Design review of a nanobody against a PPOX class enzyme

The target is a PPOX class putative F420-dependent enzyme from Chloroflexota.

Target sequence: MSLFNPDALALLQKPFIGRMAVVDFDGYPHSVPVWYMLDGDDLVITSFRDTRKVEYLRANPKGSIVVGGEDEVGIGYLIKGEFTVEDDLDWSWQRKITLLYEDPVTAEAHLAEWSQQPAVLIRLHPRKVVKVY

Starting nanobody, numbered sequentially rather than by an antibody scheme: QVQLQESGGGLVQAGGSLRLSCAASGTSSNFYRTGWYRQAPGKEREFVAAIIGRNLELYADSVKGRFTISRDNAKNTVYLQMNSLKPEDTAVYYCAVEVFYHPNDELTKYWGQGTQVTVSS

Predicted starting complex, target first:
Amino acid sequence: MSLFNPDALALLQKPFIGRMAVVDFDGYPHSVPVWYMLDGDDLVITSFRDTRKVEYLRANPKGSIVVGGEDEVGIGYLIKGEFTVEDDLDWSWQRKITLLYEDPVTAEAHLAEWSQQPAVLIRLHPRKVVKVY
Amino acid sequence: QVQLQESGGGLVQAGGSLRLSCAASGTSSNFYRTGWYRQAPGKEREFVAAIIGRNLELYADSVKGRFTISRDNAKNTVYLQMNSLKPEDTAVYYCAVEVFYHPNDELTKYWGQGTQVTVSS
């Protein structure tokens, strides 16, 4: 049974900015904007490998993503769970996600540029979904 | 850095139309969100319309069916077509963009200087 009701699924299928929160080494929340995509009941996020959020996740996989709740989208969802980090060696996920957020010409130009750095796919395994306003 | 220049404002009679333009210049960047906001005298700035991501259009309820946002990526220009204008639409209209270098970087928001739209009854 999916944790997402139909309204949550409809919102999560749109290319909004997710607000990802992870725990830093001092125990404080670290919050960053991310692009995301649904993969079944999980959210997948693109990242360069050598970023602070990836370092923090290796030490503590717990965190959350908030989607929605902005001026033009009054309702949002806070999704809590555990993150895993996996390679995206053929860049197939990076391409899928980028094409939700950018037109094909811009997306291909960026993918060519970004592929010069190692990338990972970050997967949120949801445990709790909370409606927020 | 991104610089935004609005144009197309002015005085128009109720029921009329105006088309606002917002040309972006400066560092080449990817505009995640390009939008229009407005501020009437004595009121807070309010959302009007935006294009988010590849092609998601969002509108405030007060302008749905009357205003249309569009974007020309080749010209780095966003447009707001305003039809069936009402005196309540009188405001300074601001263009805003949110830009990124990579999807997991912080977004930077830039504002234009604003263009006055006055709708007479």
């Amino acid at each position: 049974m999916s944790l997402f009701n139909p309204d949550a699924l409809a919102l999560l299928q749109k290319p909004f900015i997710g607000r990802m929160a992870v725990v830093d080494f001092d125990g404080y929340p670290h919050s960053v904007p991310v692009w995301y995509m649904l993969d079944g009941d999980d959210l997948v996020i693109t990242s360069f490998r050598d970023t602070r959020k990836v370092e923090y996740l290796r030490a503590n996989p717990k965190g959350s993503i908030v989607v929605g709740g902005e001026d033009e989208v009054g309702i949002g969802y806070l999704i809590k769970g555990e993150f895993t980090v996996e390679d995206d060696l053929d860049w197939s996920w990076q391409r899928k996600i980028t094409l939700l957020y950018e037109d094909p010409v811009t997306a291909e130009a960026h993918l060519a540029e970004w592929s010069q750095q190692p990338a990972v796919l970050i997967r949120l395994h949801p445990r709790k979904v909370v409606k927020v306003y | 850095q991104v610089q935004l220049q609005e144009s197309g404002g002015g005085l128009v009679q109720a029921g009329g139309s105006l088309r606002l333009s917002c040309a972006a210049s400066g560092t080449s960047s990817n505009f995640y969100r390009t939008g229009w906001y407005r501020q009437a005298p004595g009121k807070e700035r309010e959302f009007v319309a935006a294009i988010i991501g590849r092609n998601l259009e969002l509108y405030a309820d007060s302008v749905k069916g009357r205003f249309t946002i569009s974007r020309d990526n080749a010209k780095n220009t966003v447009y707001l077509q305003m039809n069936s204008l009402k005196p309540e639409d009188t405001a300074v209209y601001y263009c805003a963009v949110e830009v990124f270098y990579h999807p997991n970087d912080e977004l930077t928001k830039y504002w234009g200087q604003g263009t006055q739209v006055t709708v007479s009854s």

All structures and outcomes here are computed predictions, untested by experiment.

The first variant makes Gly53→Ala in the binder's CDR2, where glycine only grazes target Pro15 and Tyr101. The prediction is enhanced binding, and this variant becomes the parent, the design that subsequent replacements build on. Ala53 rests against both residues, so its methyl group probably fills a small gap.

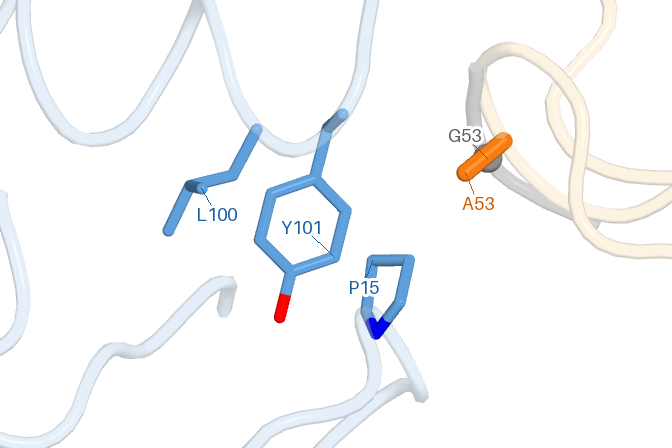
Gly53→Ala, with the old residue gray, the new orange, and target Pro15, Leu100 and Tyr101 blue. Throughout, dashed lines are the polar contacts of just the one model drawn; the description keeps to bonds found in a majority of the models.

Leu107→Ile alters a CDR3 residue that brushes target Ile17. Predicted binding stays about where it was, and the parent is kept. Ile107 meets target Ile17 and Pro33, but binder Asn104 loses its hydrogen bond to target Lys53, perhaps offsetting the gain.

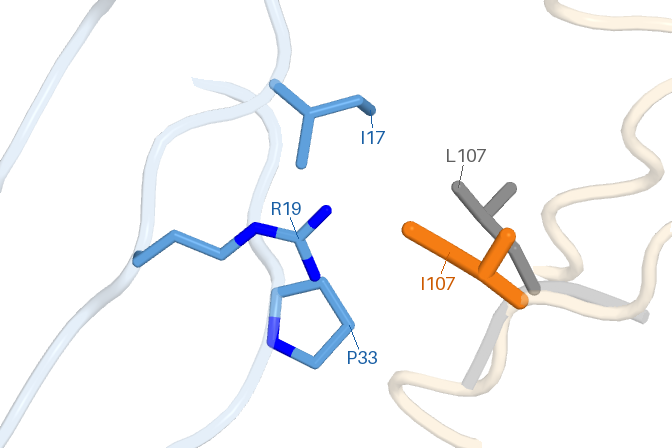
Leu107→Ile beside target Ile17, Arg19 and Pro33.

Pro103→Val replaces a CDR3 proline lying against target Trp35 and Trp114. It raises predicted affinity and is carried forward. Val103 contacts target Phe48 instead, while binder Phe100 gains target Pro33 and Val34, and binder Asp105 gains target Val32. Removing proline's constraint may let the loop settle along this strand.

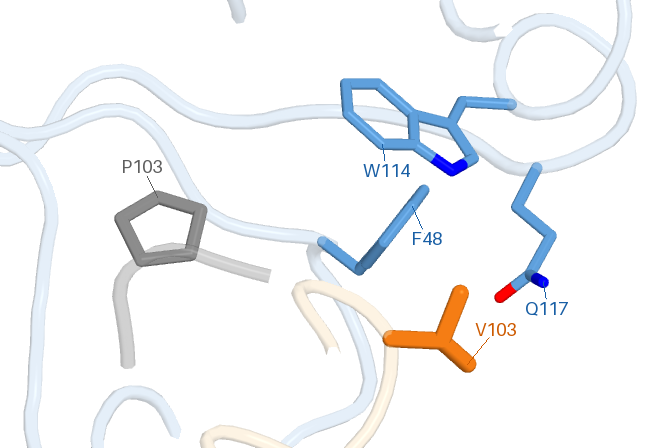
Pro103→Val near target Phe48 and Trp114, with the old binder overlaid on the new pose.

The next variant pairs Phe31→Ile, at a CDR1 position without steady target contact, with His102→Phe, where histidine touches target Thr46, Phe48 and Trp114. It is predicted to bind more strongly and becomes the parent. Phe102 keeps those contacts and adds target Trp35, while Ile31 stays unengaged. A nonpolar ring plausibly suits this aromatic patch, though neither replacement is tested alone.

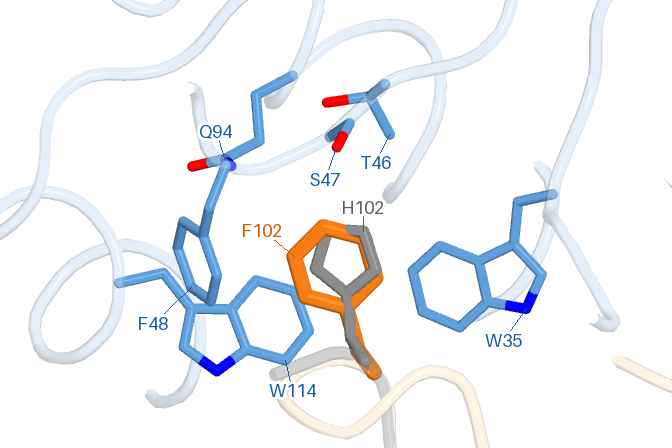
His102→Phe among target Trp35, Thr46, Phe48 and Trp114.

Phe102→Asp and Val103→Trp change that ring and its neighbor on target Phe48. Predicted affinity comes out behind the parent's, so both are dropped. Trp103 still meets Phe48, but Asp102 only skims target Trp114. A short, charged side chain is probably a poor match for these aromatics.

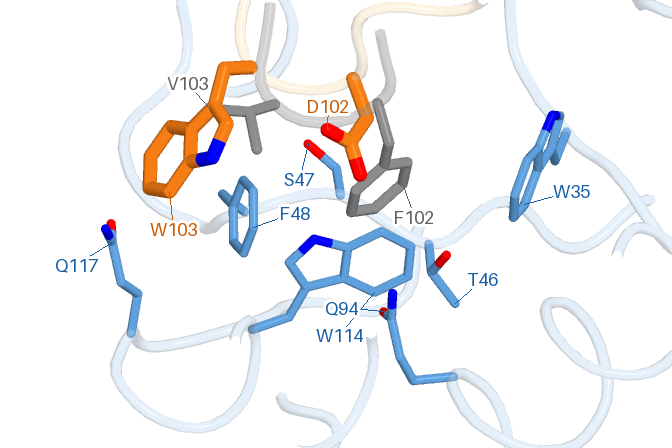
Phe102→Asp and Val103→Trp near target Trp35, Phe48 and Trp114.

Tyr32→Trp enlarges a CDR1 residue that hydrogen-bonds to the target backbone at Pro15 and Ile17 and lies against target Phe16, Ile17 and Tyr101. We would expect binding on par with the parent, which stays. Trp32 keeps the Pro15 bond and the packing with Phe16 and Ile17, and binder Ile52 gains Phe16, apparently enough to compensate for the lost contacts.

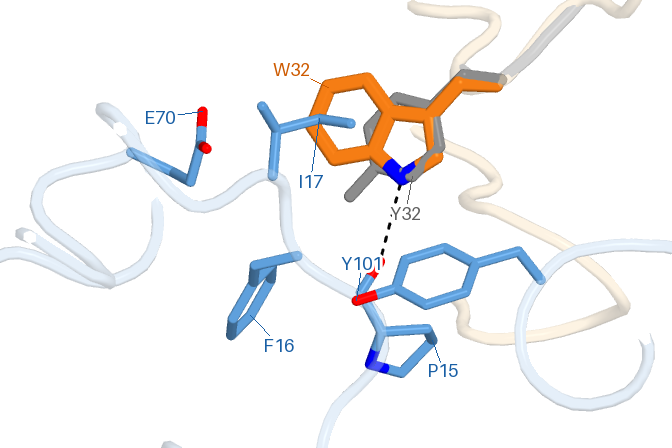
Tyr32→Trp beside target Pro15, Phe16, Ile17 and Tyr101.

Phe100→Val shrinks a CDR3 residue spanning target Ile17, Pro33, Val34 and Trp35. The prediction is reduced binding, and phenylalanine stays. Val100 scarcely reaches Ile17 and Trp35, and binder Phe102 loses target Thr46. Valine seems too short to cover this surface.

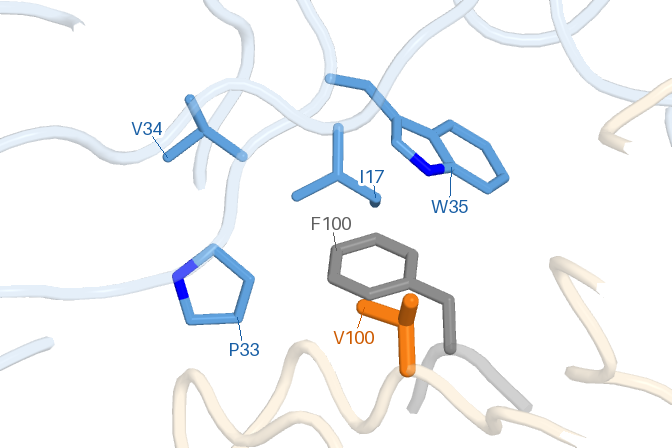
Phe100→Val with target Ile17, Pro33, Val34 and Trp35.

Ser29→Gln, Ala53→His, Arg54→Met and Phe100→Leu come together. In the parent, Ser29 grazes target Glu102, Thr106 and His110, while Ala53 and Phe100 sit as described. Arg54 hydrogen-bonds to the target backbone at Leu99 and Tyr101 and lies along target Glu102 to Pro104. Predicted binding gets far worse, and none is kept. Gln29 and Met54 have no steady contact, Leu100 holds only target Pro33 and Trp35, and His53 bonds to the backbone of target Tyr101 but leaves Pro15. Losing the arginine's contacts probably matters, though its share cannot be separated.

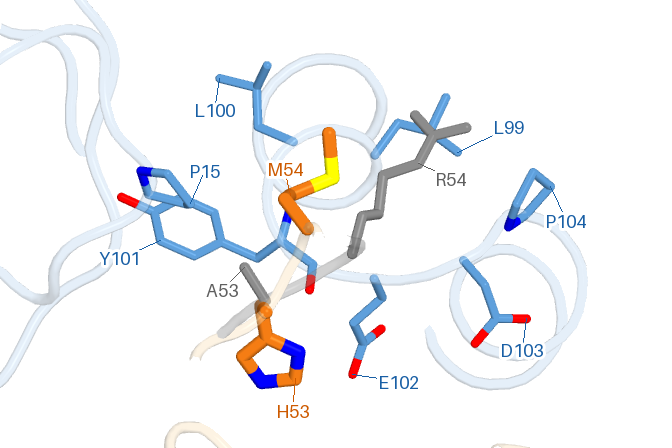
Arg54→Met and Ala53→His near target Pro15 and Leu99 through Pro104.

Tyr32→Val and Ala53→Gly trim two binder residues that both contact target Pro15 and Tyr101. The pair lowers predicted affinity and is set aside. The new valine touches target Ile17 and Trp35 without tyrosine's hydrogen bonds, and Gly53 makes only glancing contact. Both losses plausibly loosen the fit.

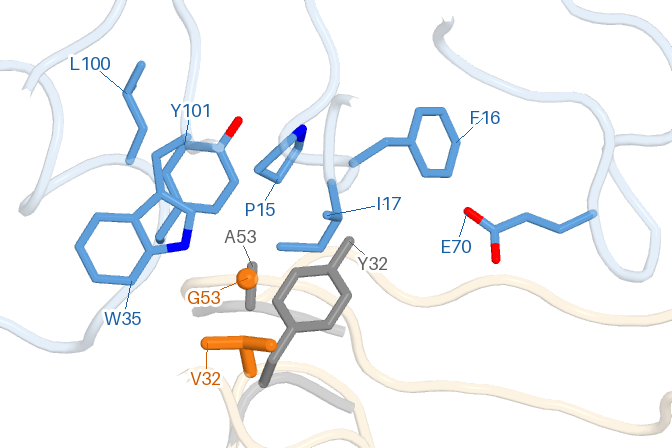
Tyr32→Val and Ala53→Gly with target Pro15, Ile17, Trp35 and Tyr101.

Tyr32→Val is next combined with Phe100→Leu, replacing two rings that lie on target Ile17. This variant is predicted to bind far more weakly, so the parent stands. The valine again meets target Ile17 and Trp35, while the leucine and binder Leu107 both lose Ile17. The two rings may jointly seat the binder on this hydrophobic patch.

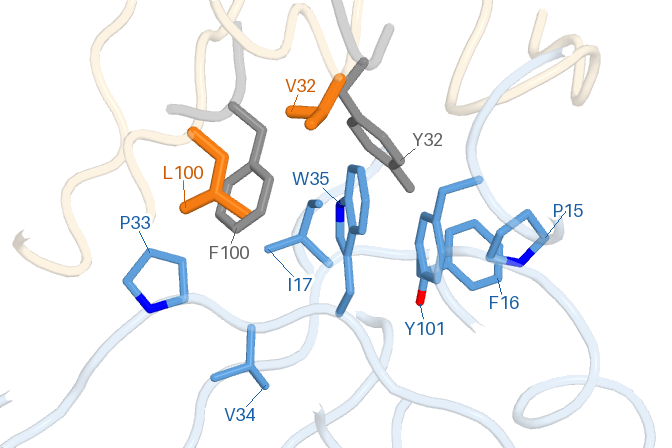
Tyr32→Val and Phe100→Leu around target Ile17, Pro33 and Trp35.

Arg33→Trp and Asp105→Gln replace binder residues that form salt bridges, the first with target Glu70 and Asp71, the second with target Lys53. Predicted affinity comes out about even, and the parent is retained. Gln105 hydrogen-bonds to Lys53 and still touches target Val32, while Trp33 and binder Tyr37 engage target Glu72. These neutral contacts appear to stand in for the charge pairs.

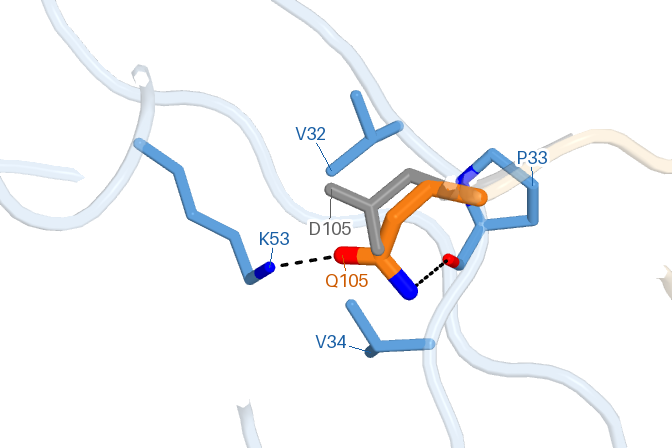
Asp105→Gln beside target Val32 and Lys53.

Phe100→Tyr adds a hydroxyl to the ring covering target Ile17 and Pro33 to Trp35. Expected binding is on par with the parent, which is unchanged. Tyr100 hydrogen-bonds to the backbone of target Pro33 but gives up Val34, seemingly an even exchange.

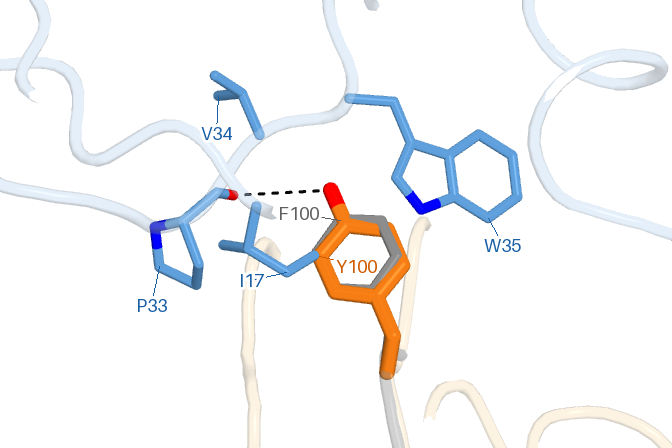
Phe100→Tyr with target Ile17, Pro33, Val34 and Trp35.

Ala53→Met lengthens the side chain facing target Pro15 and Tyr101. The prediction is weaker binding, so alanine stays. Met53 touches the same pair, but binder Tyr32 loses its Pro15 hydrogen bond and its contact with target Tyr101, as it did in the variant containing His53. There seems to be room for a methyl group, while larger groups disturb Tyr32.

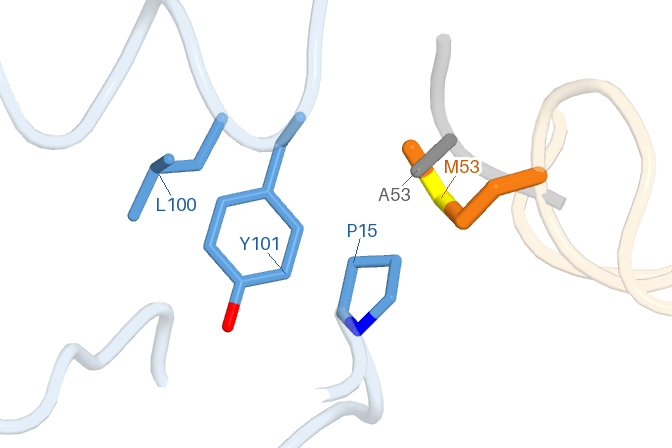
Ala53→Met beside target Pro15, Leu100 and Tyr101.

Phe102→Ser removes the ring among target Trp35, Thr46, Phe48 and Trp114, while Leu107→Tyr enlarges a residue now resting on target Ile17 and Pro33. Predicted binding gets much worse, and both are discarded. Ser102 contacts target Val34 and Trp35, bonding to the latter's backbone, and Tyr107 only brushes leucine's partners. The new hydrogen bond probably cannot repay the lost nonpolar packing.

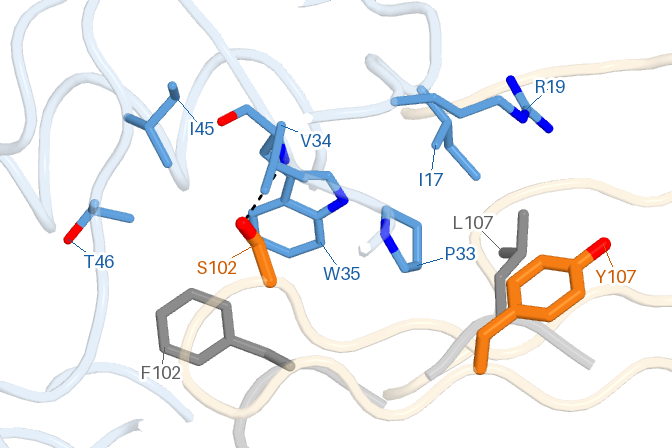
Phe102→Ser and Leu107→Tyr near target Ile17, Pro33, Val34 and Trp35.

Another variant combines Asn30→Thr, Leu56→Met, Phe100→Glu and Leu107→Phe. Asn30 hydrogen-bonds to target His110, Leu56 touches target Lys14 and Phe16, and the other two share target Ile17 and Pro33. The combination sharply lowers predicted affinity and is not kept. Thr30, Met56 and Phe107 retain their partners, but Glu100 hardly engages the target. A charge on that hydrophobic surface is the likeliest cause, though it is not isolated.

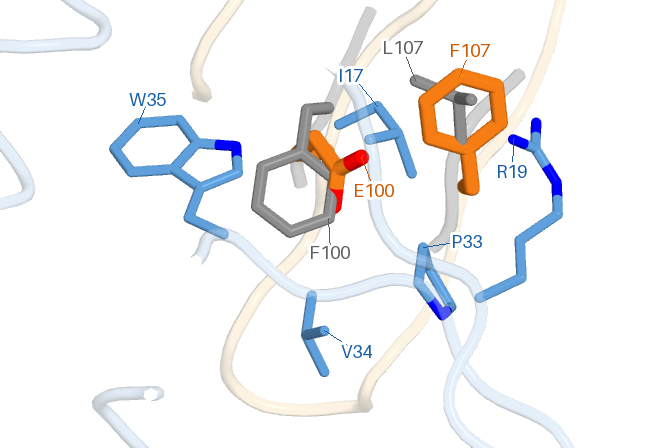
Phe100→Glu and Leu107→Phe with target Ile17, Pro33 and Trp35.

Arg33→Gly, Asn55→Gly, Phe100→Tyr and Tyr101→Ser are made together in the binder. Arg33 pairs with target Glu70 and Asp71, Phe100 covers target Ile17 and Pro33 to Trp35, and the other two lack steady contacts. This variant is predicted to bind more strongly and becomes the parent. Tyr100 bonds to the backbone of target Pro33, while the glycines and serine stay unengaged. Binder Tyr37 gains target Glu72 and binder Ile52 gains target Phe16, though binder Tyr32 and Arg54 each lose a hydrogen bond. Since Phe100→Tyr alone was neutral, the other replacements probably contribute, but the contacts do not show how.

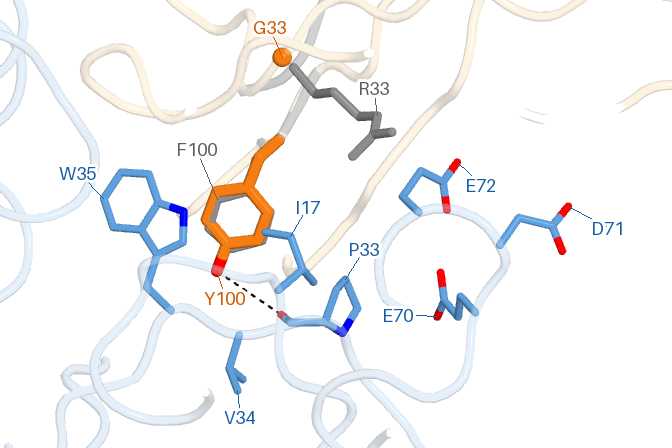
Phe100→Tyr and Arg33→Gly with target Pro33 to Trp35 and Glu70 to Glu72.

Ser29→Lys changes a CDR1 residue that lightly touches target Thr106 and His110. Predicted affinity comes out far behind the parent's, and serine stays. Lys29 only grazes target Tyr101 and Glu102, while binder Tyr37 loses target Glu72 and binder Arg54 loses target Pro104. The binder may shift as a whole, as the local contacts do not explain so large a drop.

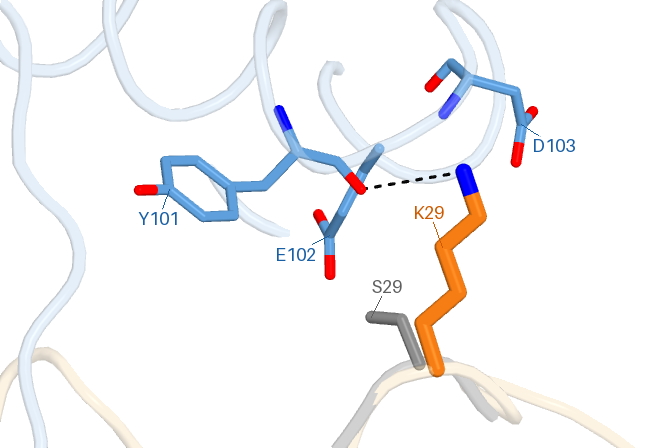
Ser29→Lys near target Tyr101, Glu102 and Asp103, with the old binder overlaid on the new pose.

The best design carries Phe31→Ile, Arg33→Gly, Gly53→Ala, Asn55→Gly, Phe100→Tyr, Tyr101→Ser, His102→Phe and Pro103→Val. It is predicted to bind far better than the starting nanobody, and its interface is modelled with confidence.

Final sequence: QVQLQESGGGLVQAGGSLRLSCAASGTSSNIYGTGWYRQAPGKEREFVAAIIARGLELYADSVKGRFTISRDNAKNTVYLQMNSLKPEDTAVYYCAVEVYSFVNDELTKYWGQGTQVTVSS

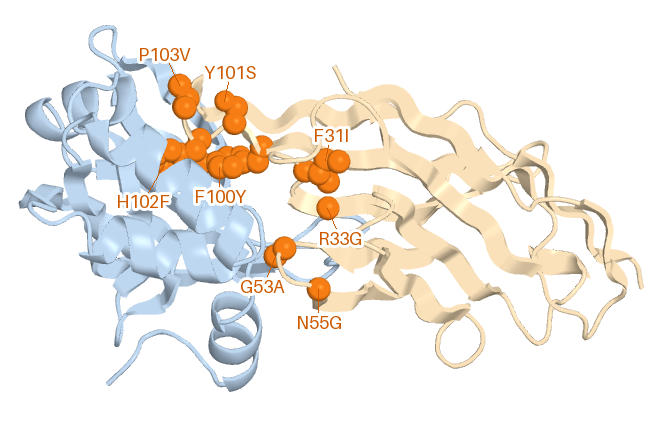
The final complex, with the target pale blue, the binder pale orange and side chains that differ from the start as orange spheres.

For this target, the predictions favor aromatic rings at three binder positions. Position 32 takes tyrosine or tryptophan against target Pro15 to Ile17, position 100 takes phenylalanine or tyrosine along target Pro33 to Trp35, and position 102 does best with phenylalanine by target Phe48 and Trp114. They also favor alanine over glycine or methionine at binder position 53, and valine over proline at 103. Binder Arg54 and an aliphatic residue at 107 look worth keeping, though that evidence comes mostly from combined replacements, whereas the salt bridges from positions 33 and 105 appear replaceable. The predictions argue against small, aliphatic or acidic residues in place of the three rings, bulk at 53 and lysine at 29.